# Antibody Fv design against a DUF5666 domain-containing protein

The target is a DUF5666 domain-containing protein from Bacillaceae.

Target sequence: MGDKNDAVRVSFEGRIEELLDNRAIVQVEKGNFSGRVLVDLSVNETETFQVGDKIKVEYDGQVRESDPAQINTLSVKGME

Starting Fv, with its heavy chain (HC) and light chain (LC) each numbered sequentially: VH: EVQLVESGGGLVKPGGSLKLSCTASGFTFSSYYMSWVRQTPEKRLEWVAFINKDGGNTYYPDTVKGRFTISRDNAENTLYLQMSSLKSEDTAIYYCARGEDFSFGYWGLGTTLTVSS VL: DIQMTQSPSSLSASLGGRVTITCKASQDVFLLVAWYQHKPGKGPRLLIHYASRLQPGIPSRFSGSGSGRDYSFSISNLEPEDVATYYCLQSNYPYSFGAGTKLELK

Predicted complex (target, then binder):
Amino acid sequence: MGDKNDAVRVSFEGRIEELLDNRAIVQVEKGNFSGRVLVDLSVNETETFQVGDKIKVEYDGQVRESDPAQINTLSVKGME
Amino acid sequence: EVQLVESGGGLVKPGGSLKLSCTASGFTFSSYYMSWVRQTPEKRLEWVAFINKDGGNTYYPDTVKGRFTISRDNAENTLYLQMSSLKSEDTAIYYCARGEDFSFGYWGLGTTLTVSS
Amino acid sequence: DIQMTQSPSSLSASLGGRVTITCKASQDVFLLVAWYQHKPGKGPRLLIHYASRLQPGIPSRFSGSGSGRDYSFSISNLEPEDVATYYCLQSNYPYSFGAGTKLELK
């Protein structure tokens, strides 16, 4: 039973430090863990993101340990 | 300047144990994820252990899981690799490596483990 | 695990020339590829990360490119100091290296 459907959707807030094509290195500022995370920005087809933007990210709760850490990005939304 | 110095290698019989050490200097050791990577006699590079900044999370490939334990002492700027149930396939040069943006940015000169009957 | 198939296993080229080494991943690695130079008696030296980004202090005659499963690394204007073994690394899950390419000068 790997990941489940209405299962975990976990969120964090972070700041984009670097853009890597349609992904970003994000410094986590608020959430379940600390450090940097690779986020797939392409899940948001309508917004454009830049270095320094604050974003809210949802993922399935699974983190692959690396530096930056890797997640399965479910949603991304810009913040102020 | 960043320096990583491995020690503790030697000759061990199959089934034996050995603990490697890596002393770090020239950077804030506790701010970095660390790994051990080995080079086999065939000149292949293999990652063998990963540890996060405070030592709370560790990760291993299946080839060494259950036999190798990575740990760190941030007060002493030292990384460790405890190896047990050693096999001839574990013969290698073992490198201490500092994590850097999806990669290993700085490496020591390595310490050699030989597992032979 | 993700396998990295590195080609060629060895090559010989002339001073001032250009060489290209490739790595093919067994599955998509999303640009999480690094390239290393390794000389006897030393630790590996990181040249390129994230497929194409040069490390600080690495000459621009080293380059990398690729996407998906297919990645390339090139050295132009070969110098005597470039004699070494070169390795690719994928870091998408979790870490695996190519088998290496020995570079010699003619």

All structures and outcomes here are computed predictions, not experimental measurements.

## The heavy-chain loops near target R36 and D67

The first variant is HC N52D + D101G + F104E. In the starting design, HC D101 of CDR-H3 forms a salt bridge with target R36 and a main-chain hydrogen bond with target D67. HC N52 only grazes target E65, and HC F104 makes no consistent contact.

Predicted binding is reduced, so the starting Fv remains the working design. The variant cannot be placed reliably on the target. Losing the salt bridge may contribute, but the three effects cannot be separated.

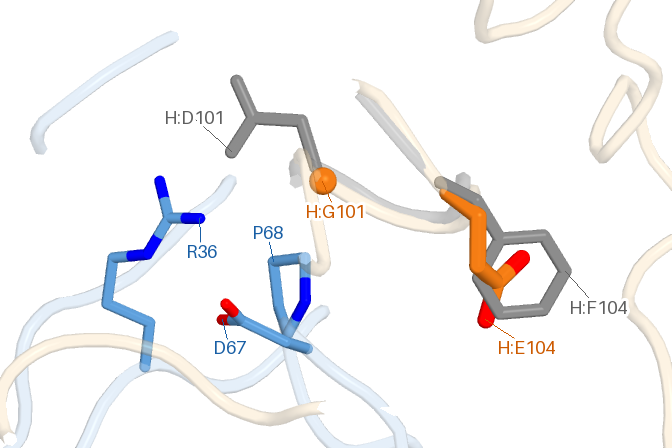
HC D101G and F104E overlaid on the earlier pose near target R36, D67 and P68, with old side chains gray, new ones orange and target residues blue. Dashes in these pictures mark polar contacts in a single prediction; only those that persist from model to model count as bonds in the text.

HC G99E adds an acidic side chain to CDR-H3, where glycine only brushes target D67. The modelled interface improves, and the change is carried forward. HC E99 makes just marginal contact with target S66 and D67, while its neighbour HC E100 now lies near the like charge of target D67. These contacts do not explain the gain.

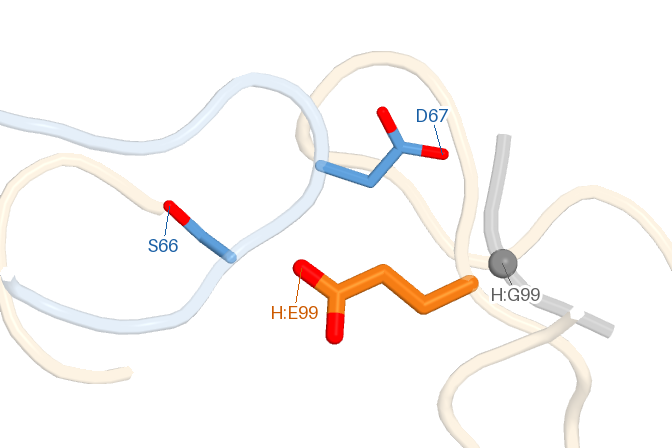
HC G99E beside target S66 and D67.

## The light-chain face and the target's E65 loop

LC L32T alters a CDR-L1 leucine in light contact with target R23, L38 and Q70. It is predicted to destabilize the complex strongly and is dropped. No dependable binding pose emerges. Threonine is shorter, branched closer to the backbone and more polar, so leucine may provide a nonpolar fit or loop support that its sparse contacts understate.

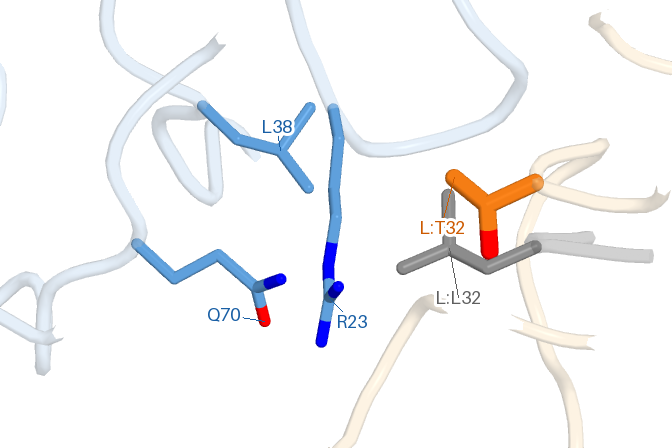
LC L32T with target R23, L38 and Q70.

The next variant is HC N52G + HC D101A + LC Y50W. In the working design, HC N52 hydrogen-bonds to target E65, HC D101 pairs with target R36, and LC Y50 rests against target L20 and I25.

Predicted affinity decreases, and the changes are not kept. HC G52 scarcely reaches target E65, HC A101 keeps the main-chain bond but lacks the salt bridge, and LC W50 lies against target E18 and I25. The lost polar interactions plausibly outweigh new contacts from HC Y59 and LC S91.

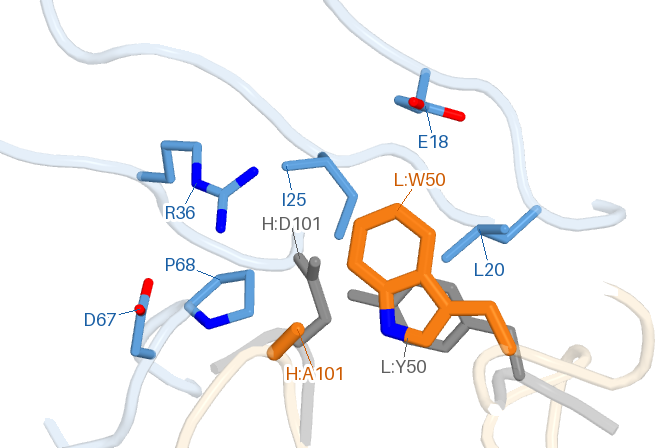
LC Y50W and HC D101A among target E18, L20, I25, R36 and D67.

HC Y33W + HC Y59L + LC F30N exchanges three aromatic residues. HC Y33 covers target E65, S66 and D67, HC Y59 skims target E65, and LC F30 meets target R23 through packing and a backbone hydrogen bond.

The combination is predicted to be highly deleterious and is discarded. Its pose is too uncertain to interpret, though crowding by tryptophan or lost packing at target R23 could be involved.

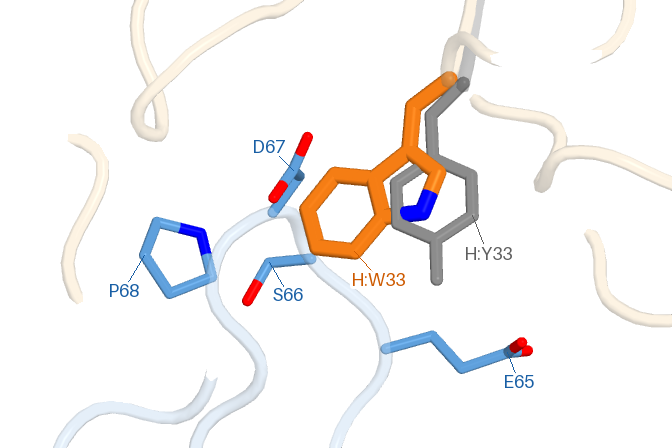
HC Y33W superimposed on the earlier pose beside target E65, S66, D67 and P68.

In HC N57K + LC L32Q + LC R53I, the residues replaced are spread across the interface. HC N57 hydrogen-bonds to target E65, and LC L32 sits loosely by target R23, L38 and Q70. LC R53 forms a salt bridge with target E18 and bonds to the backbone of target L19.

The modelled interface deteriorates sharply, so the working design stands. There is no trustworthy pose. Isoleucine cannot reproduce arginine's polar interactions, and LC position 32 again becomes polar; either could matter.

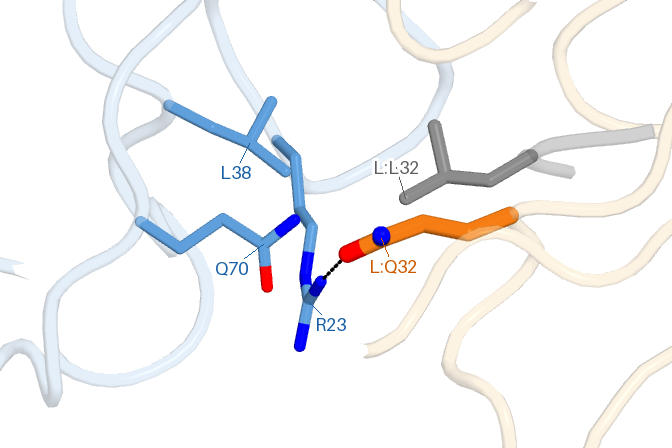
LC L32Q near target R23, L38 and Q70.

## CDR-H1 and CDR-H3 around target D67

HC Y33H + E100T + F102L changes residues surrounding one target loop. HC Y33 lies over target E65 to D67, and HC E100 is close to the negative charge of target D67. HC F102 contacts target L38, S66, P68 and Q70, and its backbone bonds to that of target D67.

Predicted affinity increases greatly, and this becomes the working design. HC H33 preserves the packing, HC T100 hydrogen-bonds to target D67, and HC L102 keeps the backbone bond while resting on target D67 and P68. HC F50 and Y59 also gain contacts along the loop. Smaller side chains and less repulsion may let the loop settle better, but no single change can take the credit.

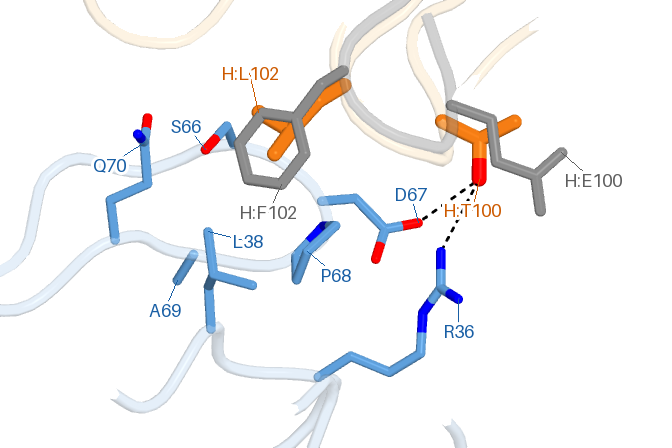
HC F102L and E100T with target R36, L38 and the stretch from S66 to Q70.

HC H33V + HC T100E + LC P94V replaces the histidine over target E65 to D67, the threonine bonded to target D67, and a proline with no persistent contact. Predicted binding is essentially unchanged, and the variant is not adopted.

All three new residues make only glancing contact. HC E99 loses its packing, while HC N57 gains some against target E65. Since glutamate returns to HC position 100 without a net penalty, charge relief alone is unlikely to explain the preceding gain.

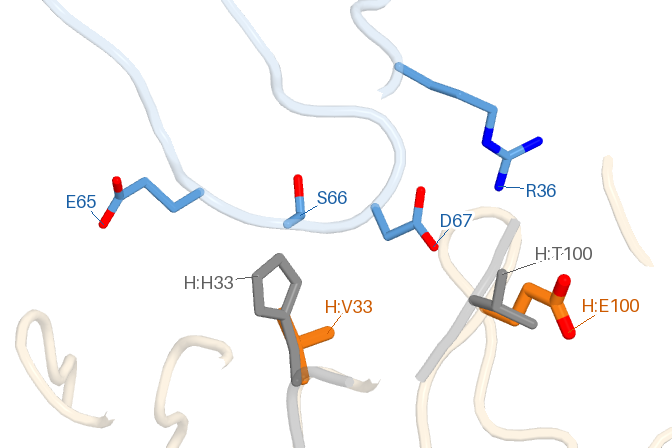
HC H33V and T100E near target R36, E65, S66 and D67.

## The light-chain loops at target E18 and R23

LC F30W + R53N + N92Y involves each light-chain CDR. LC F30 leans on target R23, LC R53 pairs with target E18, and LC N92 hydrogen-bonds to target R23. The set is predicted to be neutral, leaving the working design in place.

LC W30 retains the packing, LC N53 hydrogen-bonds to target E18, and the backbone of LC Y92 bonds to target R64. Some heavy-chain packing disappears, so gains and losses may roughly cancel.

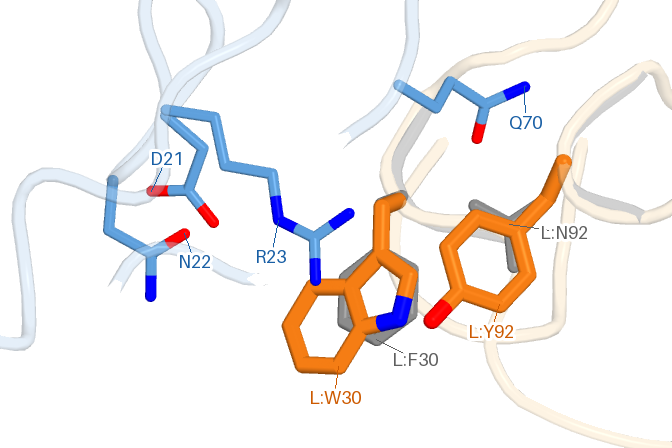
LC N92Y and F30W beside target D21, N22, R23 and Q70.

LC N92E alone puts a carboxylate in place of the amide bonded to target R23. Predicted affinity stays about level, and the working design keeps asparagine. LC E92 forms a salt bridge with target R23, while HC E99 loses packing against target S66. The new ion pair may only repay the cost of stripping water from its charges.

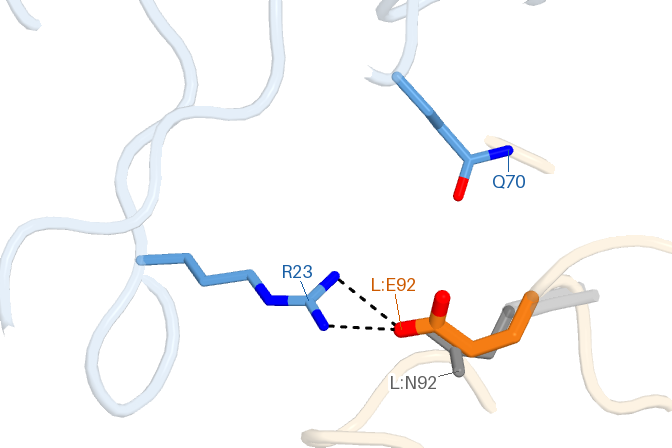
LC N92E with target R23 and Q70.

## The CDR3 loops along target S66 to Q70

HC E99Y replaces a glutamate that now fits against target S66 and D67 and hydrogen-bonds to the latter's backbone. Predicted binding is greatly reduced, so glutamate stays.

HC Y99 keeps only the packing at target S66. The bond from HC T100 to target D67 also goes, as does the contact of HC F50 with target S66. A bulky ring probably cannot match glutamate's hydrogen-bonding geometry and disturbs its neighbours.

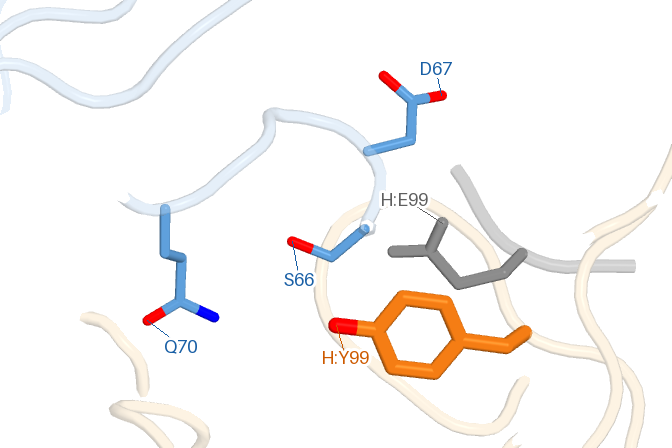
HC E99Y near target S66, D67 and Q70.

HC H33S + E99M + L102F acts on the same loop. HC H33 spans target E65 to D67, HC E99 holds the backbone of target D67, and HC L102 contacts target D67 and P68. Together the changes are predicted to destabilize the complex severely, and none is retained.

HC S33 bonds to target D67 and HC F102 reaches target L20, I25, L38 and P68. However, HC M99 hardly meets the loop, HC N52 releases target E65, and HC D101 approaches the like-charged target E18. Added hydrophobic contact apparently fails to offset the disrupted polar network.

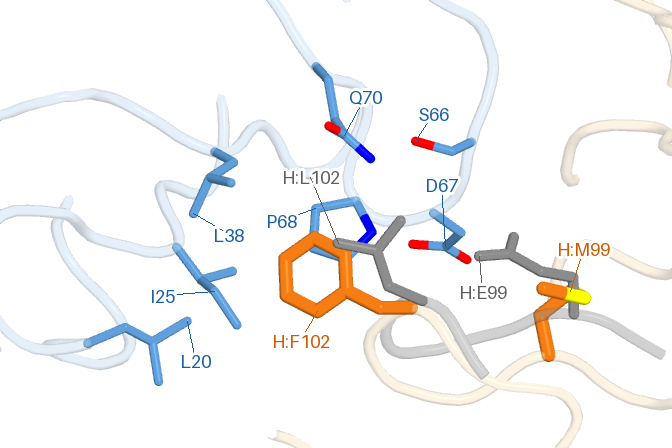
HC L102F and E99M among target L20, I25, L38, S66, D67 and P68.

HC L102N + LC N92E + LC P94V alters both CDR3 loops. HC L102 rests on target D67 and P68, LC N92 bonds to target R23, and LC P94 has no stable target partner. The combination is predicted to be beneficial, and all three changes enter the working design.

HC N102 keeps the main-chain bond to target D67 and the packing on target P68, and adds hydrogen bonds to target S66 and the P68 backbone. LC E92 pairs with target R23 and bonds to target Q70, while LC V94 just brushes target R64. Both light-chain changes appeared earlier in neutral variants, which points toward the asparagine, although cooperation among the three remains possible.

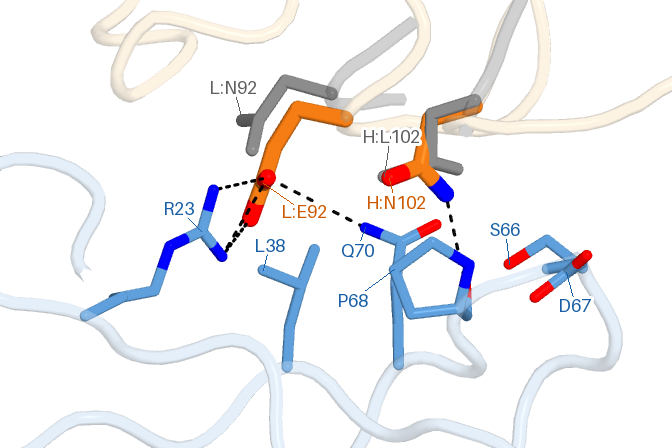
HC L102N and LC N92E with target R23, L38, S66, D67, P68 and Q70.

## CDR-L1 and the heavy-chain contacts with target R64 to D67

LC L31I swaps a leucine lying against target L20 and D21 for its isomer. The change is predicted to be neutral and is not carried forward. LC I31 contacts only target L20, suggesting that the packing against target D21 contributes little.

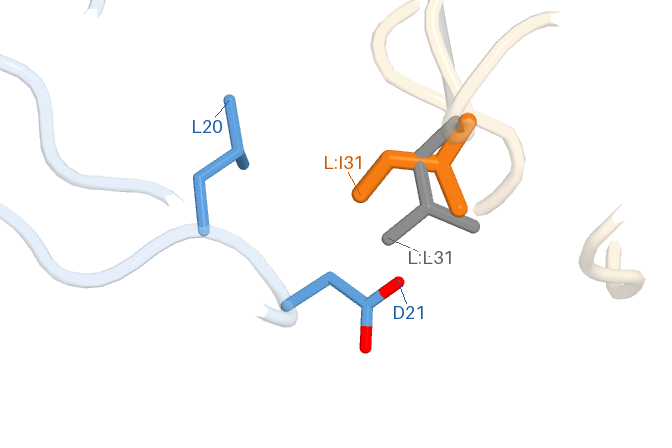
LC L31I beside target L20 and D21.

HC F50N replaces a CDR-H2 ring that now rests against target E65. The modelled interface is about as good as before, and phenylalanine is retained. HC N50 scarcely reaches target E65, but HC H33 gains packing there and a bond to its backbone. This may compensate both for the ring and for contacts lost by HC E99 and N102.

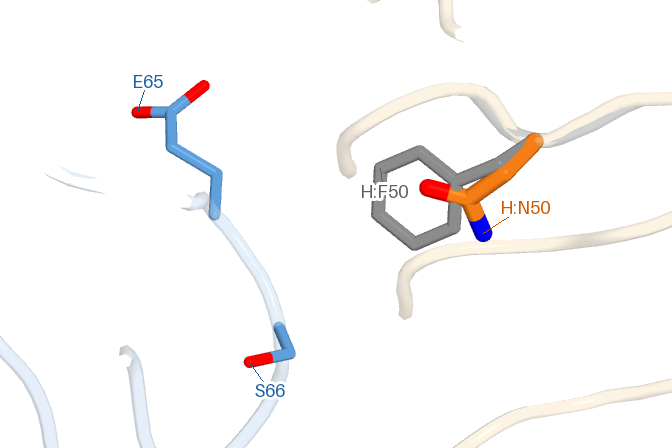
HC F50N near target E65 and S66.

LC F30L changes a residue whose backbone hydrogen-bonds to target R23. Predicted binding is effectively unchanged, and so the working design stays. LC L30 keeps that bond and also packs against the arginine. A main-chain interaction plausibly has little need for an aromatic ring.

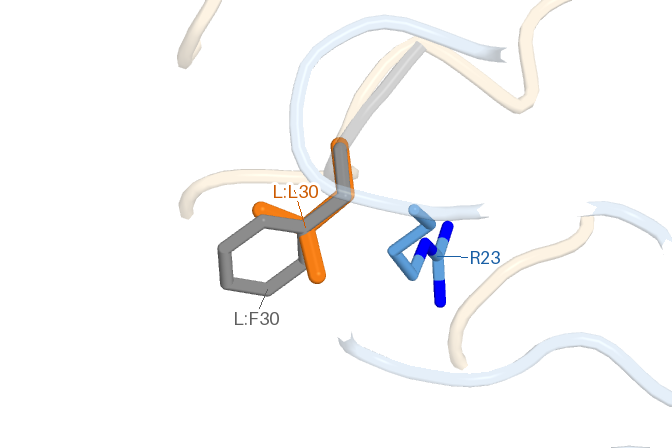
LC F30L next to target R23.

HC N52K + E99N + D101H replaces the asparagine bonded to target E65, the glutamate bonded to the backbone of target D67, and the aspartate paired with target R36. Predicted affinity decreases steeply, and the variant is set aside.

HC K52 gains a salt bridge with target E65, but HC H101 loses the one with target R36. HC N99 no longer holds the target, perhaps because it is too short, and HC T100 loses its bond to target D67. The new ion pair seems unable to make up for these CDR-H3 losses.

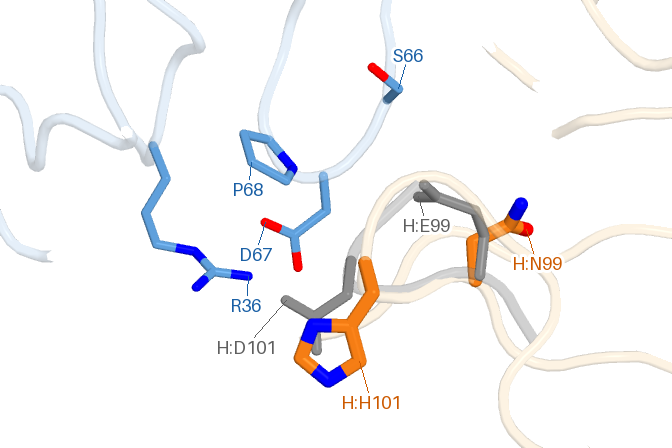
HC D101H and E99N with target R36, S66, D67 and P68.

HC Y59R replaces a tyrosine that lies against target R64 and bonds to the backbone of target E65. Predicted affinity is much the same, and tyrosine stays. HC R59 still packs against target R64 despite their like charges, but the hydrogen bond and some contacts elsewhere are lost. The contacts do not explain this tolerance.

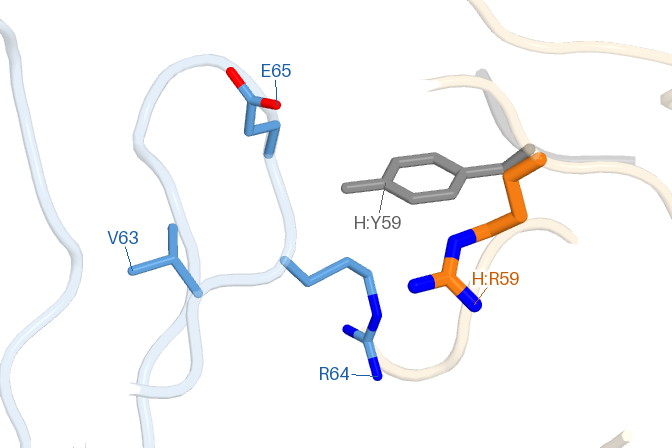
HC Y59R beside target V63, R64 and E65.

## The whole interface

The best design carries HC Y33H + G99E + E100T + F102N and LC N92E + P94V. Its predicted binding is greatly improved over the start, and its interface is modelled with confidence.

Final sequence: VH: EVQLVESGGGLVKPGGSLKLSCTASGFTFSSYHMSWVRQTPEKRLEWVAFINKDGGNTYYPDTVKGRFTISRDNAENTLYLQMSSLKSEDTAIYYCARETDNSFGYWGLGTTLTVSS VL: DIQMTQSPSSLSASLGGRVTITCKASQDVFLLVAWYQHKPGKGPRLLIHYASRLQPGIPSRFSGSGSGRDYSFSISNLEPEDVATYYCLQSEYVYSFGAGTKLELK

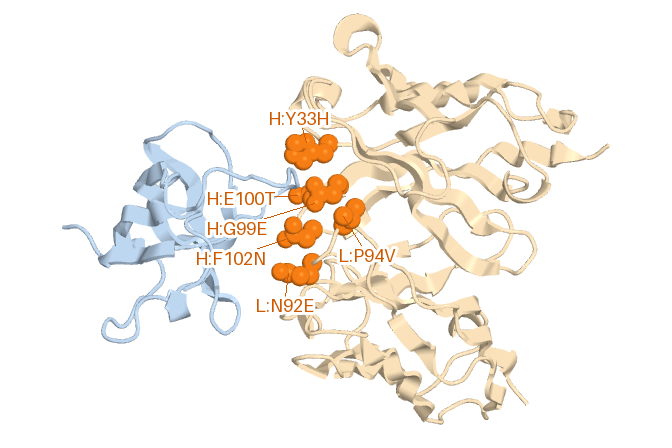
The final complex, with the target pale blue, the binder pale orange and side chains that differ from the start as orange spheres.

The predictions favor a polar CDR-H3 fitted to target S66, D67 and P68. The clearest preference is for glutamate at HC 99, which reaches the loop's backbone and outperforms glycine and tyrosine in single changes. Threonine at HC 100 and asparagine at HC 102 add hydrogen bonds, and histidine at HC 33 packs alongside, though their support comes only from combinations. HC N52 and N57 offer amides to target E65. Aspartate at HC 101 appears worth keeping opposite target R36, since every combination that removes it reduces predicted binding.

On the light chain, the favored design sets the largely nonpolar L31, L32 and Y50 against target L20, I25 and L38. LC R53 and E92 complement the charges of target E18 and R23, although neither salt bridge is shown to be decisive. LC 30 and 31 and HC 50 and 59 each accept a substitution with little predicted effect.

The predictions argue against a polar residue at LC 32, a bulky ring at HC 99, and trading the hydrogen bonds and salt bridge of CDR-H3 for extra hydrophobic contact or an ion pair elsewhere.